Changing a minibinder against fructosamine kinase

The target is fructosamine kinase from Actinomycetes: MAELHGKTSPQHGWDHDGWLGLLPQENPWDEDGHHFFATHRILRYLREPRVQQALELEDLVGLERLCGRLSELVPAAPAVLTHGDLWKSNIISTTTGEPVFIDPAVSWTWAEVDLSMAYCTGGIPEPFFAAYHELRPPEPGWRDRLQLLNLRELLSVLAHFGPAGDYAVRVRDVVKRFS

The starting binder, a 69-residue minibinder: MVEFVILRVRIGKRPPEEILKEIRERIEKAEKEYGVTLDVEQILEKFAEKLKRYGGKPNKELALLFKEI

Folding the sequences together gives this model.
């Protein structure tokens, strides 16, 4: 994973729109990572009927406010080649313990977007992250940023399944913390 | 130095059994070429389930990324 994130681009995006799960992933080219993440990874979900059913108006307004603050909350960083759907179900170990990654939702964007899904979905052993951070040392405040950046995954789950599990509560908690 | 191999298979309108056969062949080739053992049946099971979800979607690719030795 760290080697994939060693590849950089002057812009966020991809050659074409793709898919995250069953829904389109918007990948227009953008030099502004904060605008890209706000517009195409967070706010694009606010129009989804199942997100509107799962969240209250206050939550939606809070998401917009949070997006207006992203430049304060997330330091500018290079766009890197990301997996885009990095969670336990998409990671397979070889018999020698080497990771194999499947089914990406590829884009050039922040490396911590990949880490946010991997950390926040759980079930990935700490040695995976320790090995990653040995090669790609984390920036100060990364732990809190992963919670914030995980809004993308949380909103995607709501968009796919509606008010299932505790995802709406988790979105609301992130909004209250960072808005 | 850490290296990786990308295995990419386009879904399109191809029959699922044809896609799964191609995925198996590419995994087995990578196992032989790089001297690794993959859980081929687990990988195929995951891709079979994903093919049921993603059939017919334009630009959807199933990919396999792993560290090259």
């Amino acid at each position: 994973m760290a080697e994939l994130h060693g590849k950089t681009s002057p812009q966020h995006g991809w050659d074409h729109d793709g898919w995250l799960g069953l829904l389109p992933q918007e990948n227009p080219w953008d030099e502004d990572g904060h605008h890209f993440f706000a517009t195409h990874r967070i706010l694009r979900y606010l129009r989804e009927p199942r997100v509107q059913q799962a969240l209250e108006l206050e939550d939606l307004v809070g998401l917009e406010r949070l997006c207006g603050r992203l430049s304060e909350l997330v330091p500018a960083a290079p766009a890197v080649l990301t997996h885009g759907d990095l969670w336990k179900s998409n990671i397979i170990s070889t018999t020698t313990g080497e990771p194999v990654f499947i089914d990406p939702a590829v884009s050039w964007t922040w490396a911590e977007v990949d880490l946010s899904m991997a950390y926040c979905t759980g079930g990935i052993p700490e040695p995976f992250f320790a090995a990653y951070h040995e090669l790609r040392p984390p920036e100060p405040g990364w732990r809190d940023r992963l919670q914030l950046l995980n809004l993308r995954e949380l909103l995607s789950v709501l968009a796919h399944f509606g008010p299932a599990g505790d995802y709406a509560v988790r979105v609301r908690d992130v909004v209250k913390r960072f808005s | 130095m850490v290296e990786f191999v990308i295995l990419r298979v386009r879904i399109g309108k191809r029959p699922p059994e044809e896609i799964l056969k191609e995925i198996r062949e590419r995994i087995e080739k990578a196992e032989k070429e790089y001297g690794v053992t993959l859980d081929v049946e687990q990988i195929l099971e995951k891709f079979a389930e994903k093919l049921k979800r993603y059939g017919g979607k334009p630009n959807k690719e199933l990919a396999l990324l792993f560290k090259e030795i």

Every structure and binding outcome here comes from computation, not from experiment.

The first mutant is Tyr54Leu + Leu64Trp, in the binder's second helix and second strand. The starting design, our first template, has no reliable placement on the target, so neither old residue has known partners. Incorporating the pair is predicted to reduce affinity. The mutant is also unplaced, leaving no contacts to explain why.

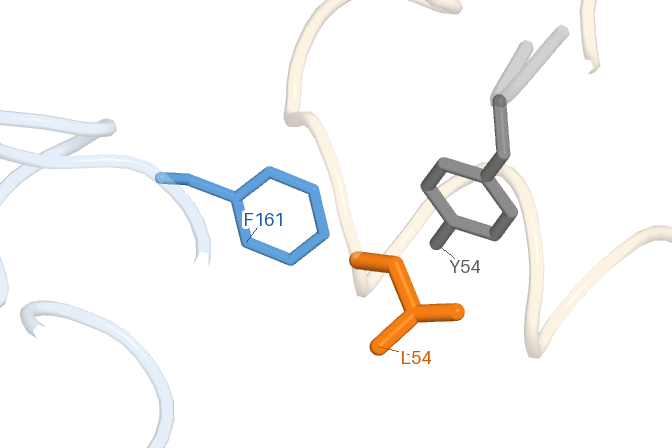
Tyr54Leu near target Phe161, with the old binder laid onto the new pose, the old side chain gray, the new one orange and target residues blue. Throughout, dashed lines are the polar contacts of just the one model drawn; a bond that most other predictions lack is treated as absent in the text.

Phe4Ser + Ile43Leu alters the binder's first strand and second helix, again at positions without assignable contacts. If these changes are introduced, predicted binding stays about the same. Removing a ring and reshaping an aliphatic side chain leaves the pose unresolved.

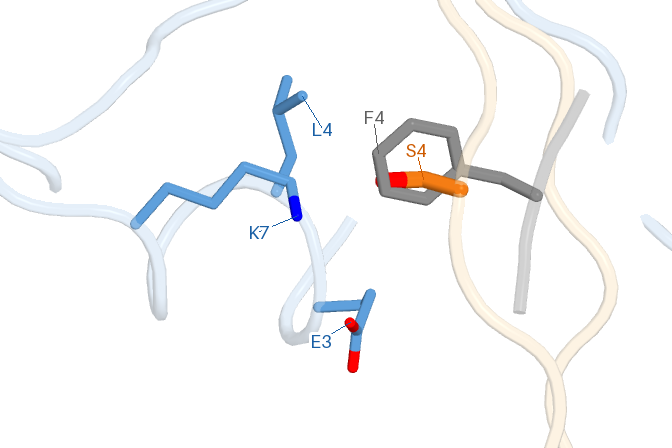
Phe4Ser with target Glu3, Leu4 and Lys7.

Lys46Thr replaces a long, charged side chain in the second helix, whose partners are unknown. The modelled complex binds about as tightly as the template's. With no settled pose, this says little about threonine itself.

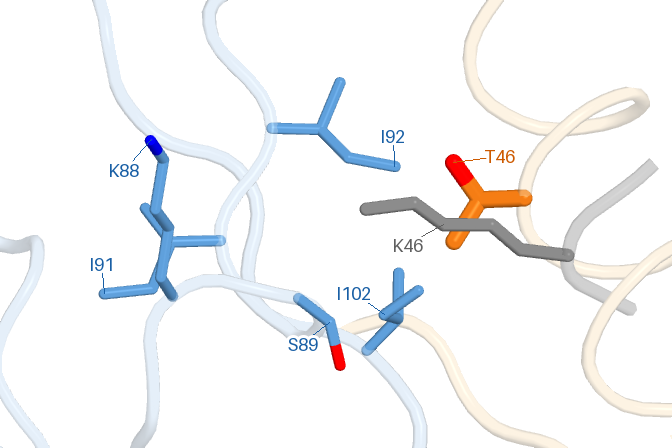
Lys46Thr with target residues including Ser89, Ile92 and Ile102.

Lys60Ile makes a binder loop residue, so far without defined contacts, hydrophobic. After this change, the binder is expected to hold the target about as tightly as before. Its position remains uncertain.

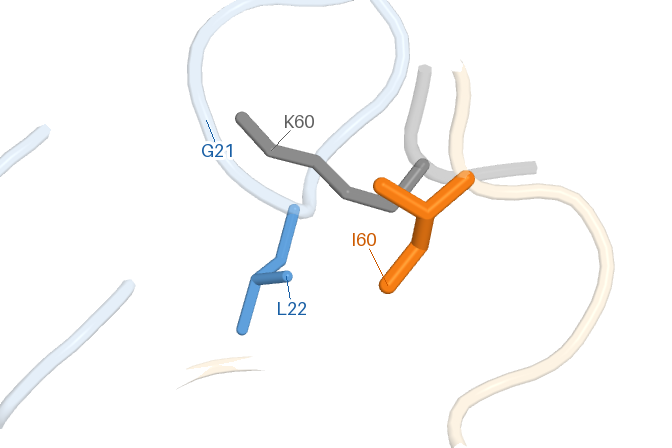
Lys60Ile near target Gly21 and Leu22, with the old binder laid onto the new pose.

Ile43Arg puts a charge in the second helix, in place of an isoleucine with no established partner. When it is introduced, predicted binding is weakened. Leucine was tolerated alongside Phe4Ser, so the site may prefer a hydrocarbon, though there is no trustworthy pose to confirm that.

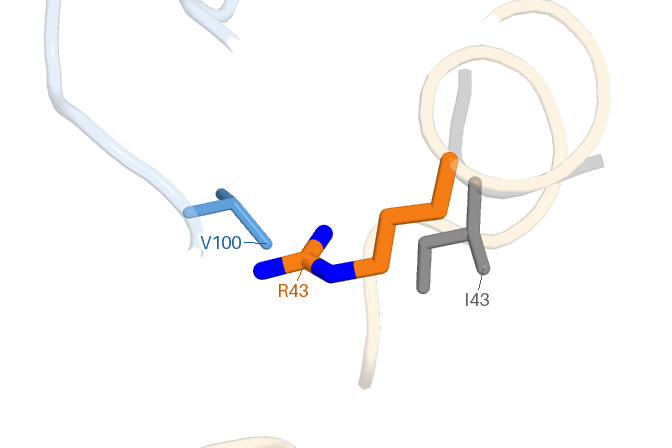
Ile43Arg near target Val100, with the old binder laid onto the new pose.

Lys50Ala trims another lysine of that helix, also without known contacts. Incorporating it lowers the computed affinity. The lysine may be useful, but two poorly placed models cannot show how.

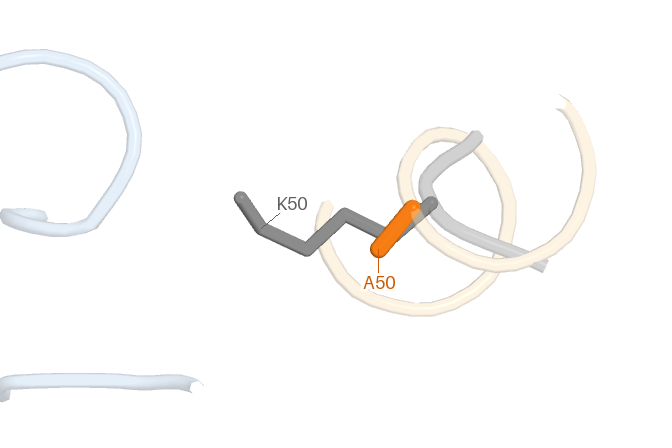
Lys50Ala, with the old binder laid onto the new pose and no target residue close enough to draw.

Leu64Gln + Ile69Ser makes a second-strand residue and the binder's last residue polar; neither has an identifiable partner. If both are introduced, binding is predicted to weaken. No dependable interface appears, so the cause is open, and the starting design remains the template.

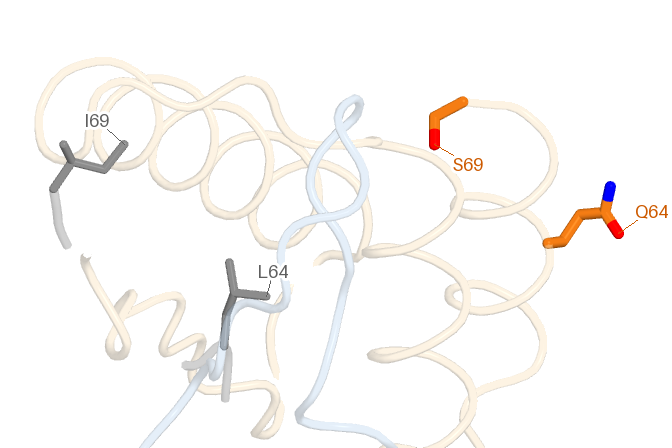
Leu64Gln + Ile69Ser, with the old binder laid onto the new pose and no target residue within drawing range.

Lys57Asn + Ala63Gln changes a loop residue and a second-strand residue, neither yet located against the target. The resulting complex is predicted to bind far more tightly than the template's, and it has a well-defined pose. Binder Gln63 pairs its backbone with that of target Asp103 and also hydrogen-bonds from its backbone to that side chain. It rests against target Pro104, with its own side chain bonding to the proline's backbone. Binder Asn57 only grazes target Trp19 and Leu22. The glutamine plausibly fixes the strand in register, although the two changes cannot be credited separately. This mutant becomes the template.

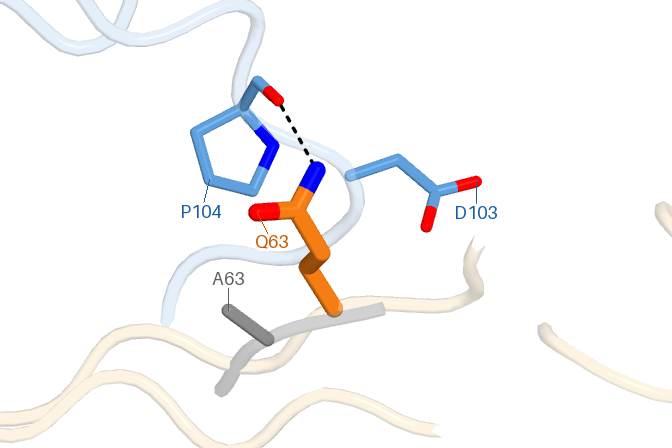
Ala63Gln with target Asp103 and Pro104.

In Arg8Glu + Asp39Ser, the binder's first-strand arginine only brushes target Trp14, and its loop aspartate lies against target Thr94. After these changes, the modelled hold is far looser, and the defined pose is gone. Such light contacts hardly explain the loss; the charge reversal or an altered loop could be responsible.

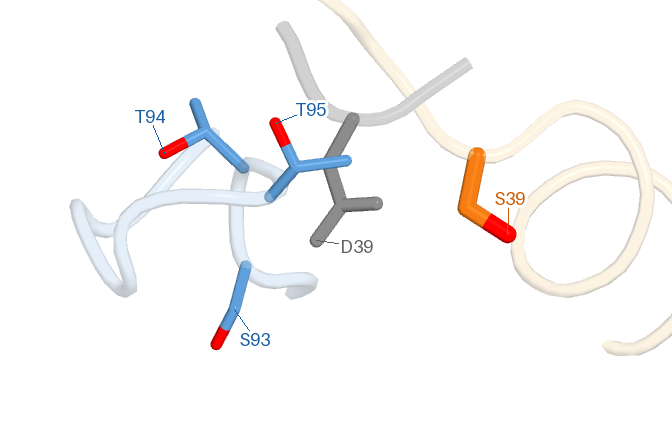
Asp39Ser with target Ser93, Thr94 and Thr95.

Next is Phe4Met + Gln42Met. Binder Phe4, in the first strand, contacts target Glu3, Leu4 and Lys7, while Gln42, in the second helix, meets target Ile92 and hydrogen-bonds to the backbone of Ser93. When the pair is introduced, predicted binding is weakened. Met4 trades target Lys7 for Phe101, and Met42 keeps Ile92 but cannot supply the hydrogen bond. Elsewhere, binder Tyr54 gains a bond to target Asp103 and binder Lys60 reaches target Trp19, but binder Val2 loses its bond to target Lys7 and only the backbone pairing survives among Gln63's hydrogen bonds. The polar losses probably outweigh the gains.

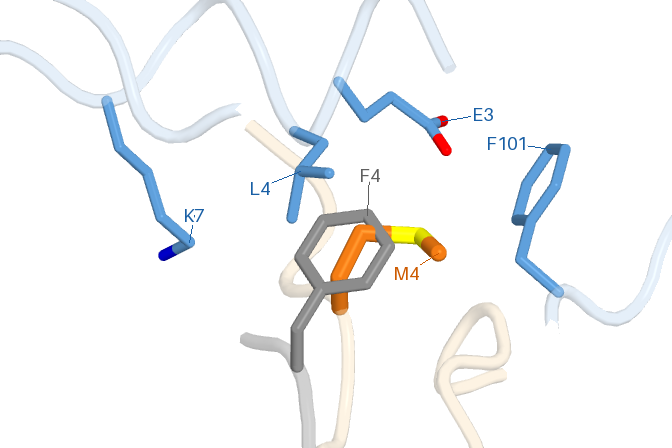
Phe4Met with target Glu3, Leu4, Lys7 and Phe101.

Leu64Met changes the second-strand residue that sits against target Val100. Incorporating it is expected to reduce affinity, and the binder can no longer be placed reliably. Leucine's compact, branched shape may suit the valine better than a flexible chain. The earlier tryptophan and glutamine results fit that reading, though each came with another change.

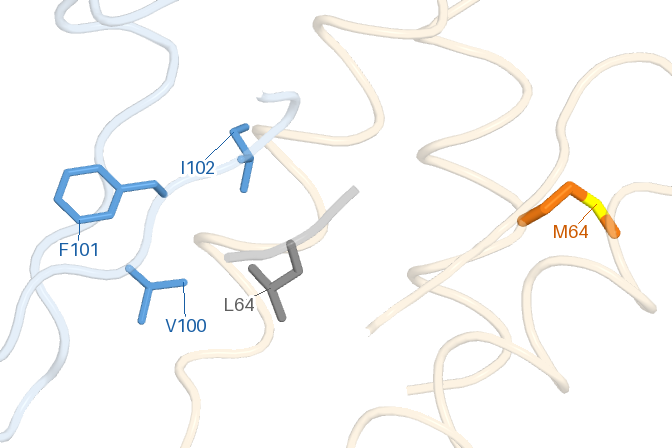
Leu64Met with target Val100, Phe101 and Ile102, the variant laid onto the earlier design's pose.

Lys50Arg keeps the charge of a second-helix residue that hydrogen-bonds to target Asn90, touches Ile102 and Asp103, and forms a salt bridge with the latter. If it is introduced, predicted binding weakens greatly and the pose dissolves. Charge alone is evidently insufficient. I suspect lysine's small amino group fits between these partners, where arginine is too broad and alanine could not reach.

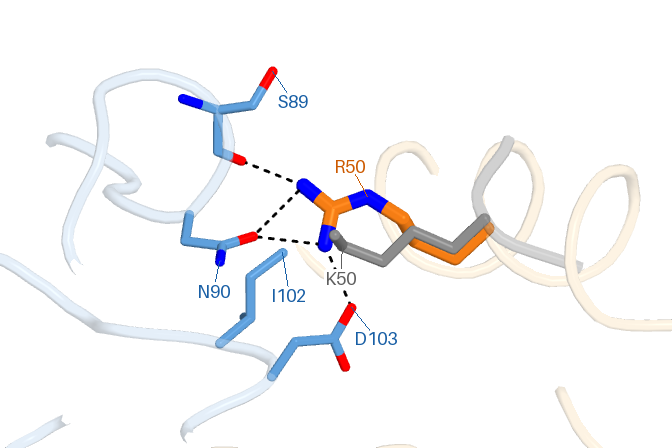
Lys50Arg with target Ser89, Asn90, Ile102 and Asp103.

Gln63Glu swaps amide for acid at the strand residue bonded to target Asp103 and Pro104. The modelled complex binds less tightly than the template's. Glu63 retains the backbone pairing and the proline contact but loses the other hydrogen bonds, as binder Val2 loses its bond to target Lys7. New contacts from binder Ile6 to target Trp14 and binder Lys60 to target Asp103 do not compensate. A carboxylate cannot donate to a backbone carbonyl and may be repelled by the aspartate, which likely explains the preference for glutamine.

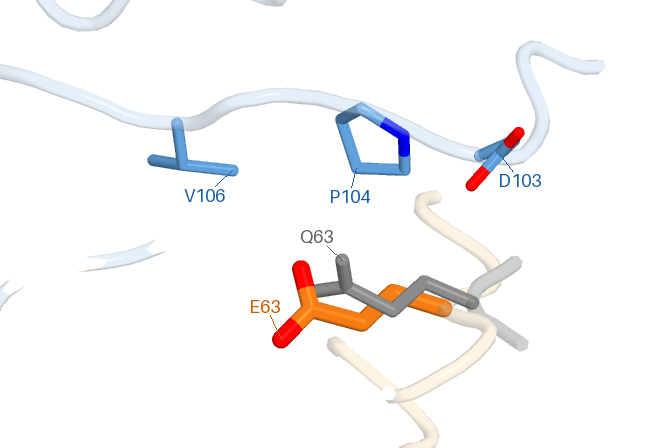
Gln63Glu with target Asp103, Pro104 and Val106.

In Val2Asn + Leu65Phe, the binder's N-terminal valine touches target Glu3 and bonds through its backbone to Lys7. Binder Leu65, in the second strand, lies against target Leu4 and Phe101 and pairs with the latter's backbone. After these changes, the predicted hold is much looser, with no credible pose. A ring might crowd the strand pairing, but the asparagine could equally contribute.

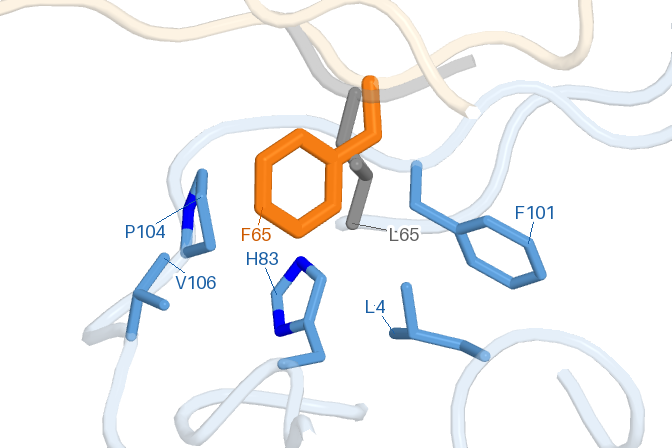
Leu65Phe with target Leu4, His83, Phe101, Pro104 and Val106.

Lys60Arg changes a loop residue that only skims target Trp19 and Gly21. When it is introduced, predicted binding is greatly improved. Arg60 lies against Trp19, hydrogen-bonds to the Gly21 backbone and forms a salt bridge with target Asp103. Its flat guanidinium, with several donors, seems able to serve these partners together as lysine or isoleucine could not. Binder Ile6 also gains target Trp14 and Val106, and binder Asp39 bonds to the target's Thr95 backbone. A few contacts lapse, including the salt bridge from binder Lys67 to target Glu98. This is the new template.

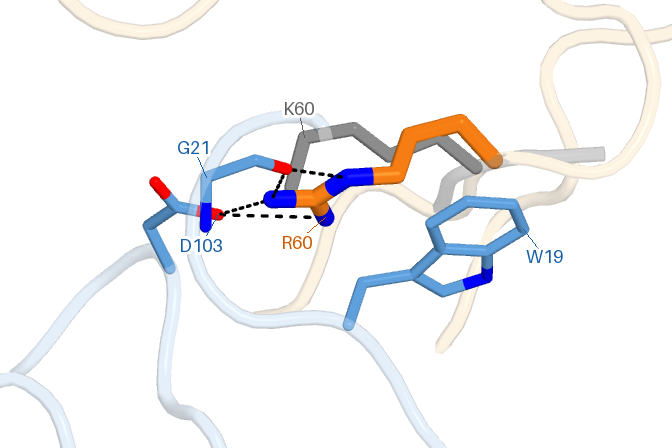
Lys60Arg with target Trp19, Gly21 and Asp103.

Lys46Phe + Lys67Asn replaces a binder helix lysine that leans on target Ile102 and a strand lysine salt-bridged to target Glu3. Incorporating both sharply reduces the computed affinity. Phe46 contacts target Ile92 as well as Ile102, and Asn67 hydrogen-bonds to target Glu3 and Glu98, but binder Thr37 and Asp39 lose their contacts with target Thr94 to Thr96. The ring may displace the neighbouring loop, or the lost charge may matter; the pair does not distinguish these.

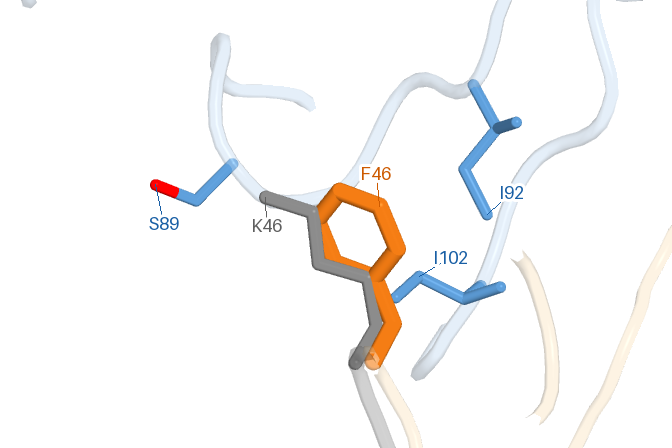
Lys46Phe with target Ser89, Ile92 and Ile102.

Ile27Leu is in the binder's first helix, with no persistent target contact. If it is introduced, binding is predicted to weaken. Leu27 also stays clear of the target, and binder Lys67 merely adds contact with target Glu3. The interface does not explain this; the binder's internal packing may be disturbed.

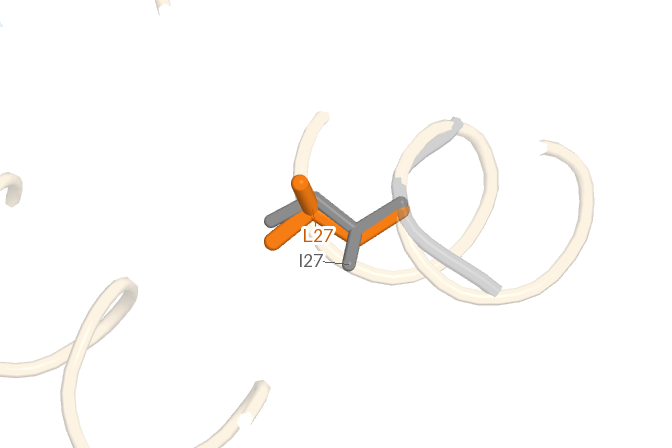
Ile27Leu, with no target residue near enough to draw.

Phe47Met changes a second-helix residue resting against target Ile102. The modelled complex binds more tightly than the template's. Met47 keeps that contact, and binder Lys67 regains its salt bridge with target Glu98. A slimmer, flexible side chain may let the helix and strand settle better, though the contacts only hint at this. The change is kept.

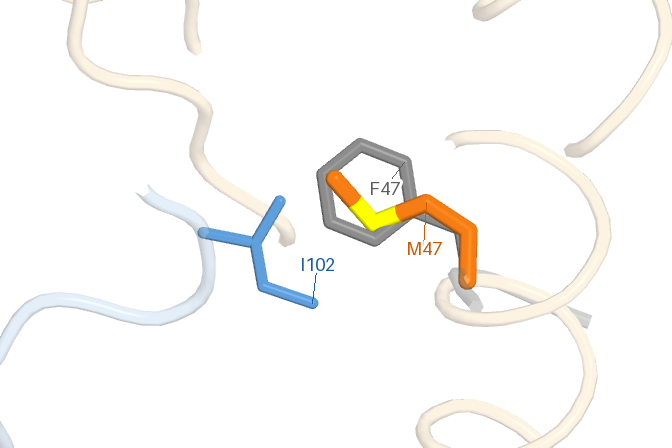
Phe47Met with target Ile102.

The best design therefore carries Phe47Met + Lys57Asn + Lys60Arg + Ala63Gln, and is predicted to bind far better than the start, through a confidently modelled interface.

Its sequence is: MVEFVILRVRIGKRPPEEILKEIRERIEKAEKEYGVTLDVEQILEKMAEKLKRYGGNPNRELQLLFKEI

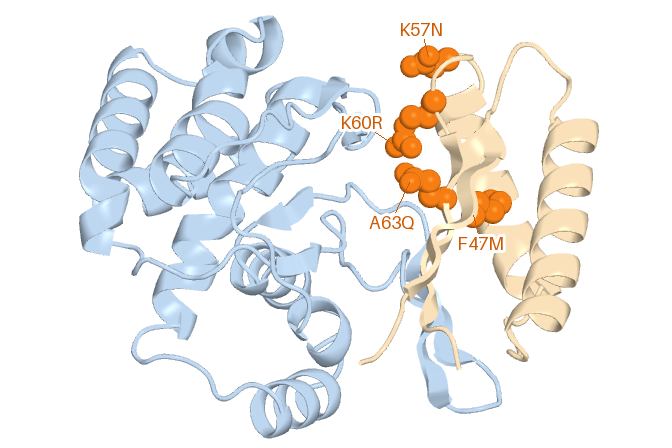
The final complex, with the target pale blue, the binder pale orange and side chains that differ from the start as orange spheres.

The predictions favor a binder strand that pairs with the target backbone at Phe101 and Asp103. Along it, binder position 63 prefers a neutral amide that can bond to target Pro104, while Leu64 and Phe66 cover target Val100, Leu65 meets Leu4 and Phe101, and Lys67 bridges Glu3 and Glu98. The binder's second helix covers target Ile92 with Gln42 and Ile43, and Ile102 with Lys46 and Met47, methionine being preferred to phenylalanine at 47. The binder's N-terminal residues meet target Glu3, Leu4 and Lys7.

Target Asp103 is the polar centre, engaged by binder Lys50, Tyr54 and Arg60. The favored bases are specific: lysine at 50, also reaching target Asn90, and arginine at 60, lying against target Trp19 with Asn57 nearby. The models argue against an acid at binder position 63, arginine at 43 or 50, alanine at 50, methionine at 64 and leucine at 27. Added rings at 46, 64 or 65 also look risky, although each was tried only alongside another change.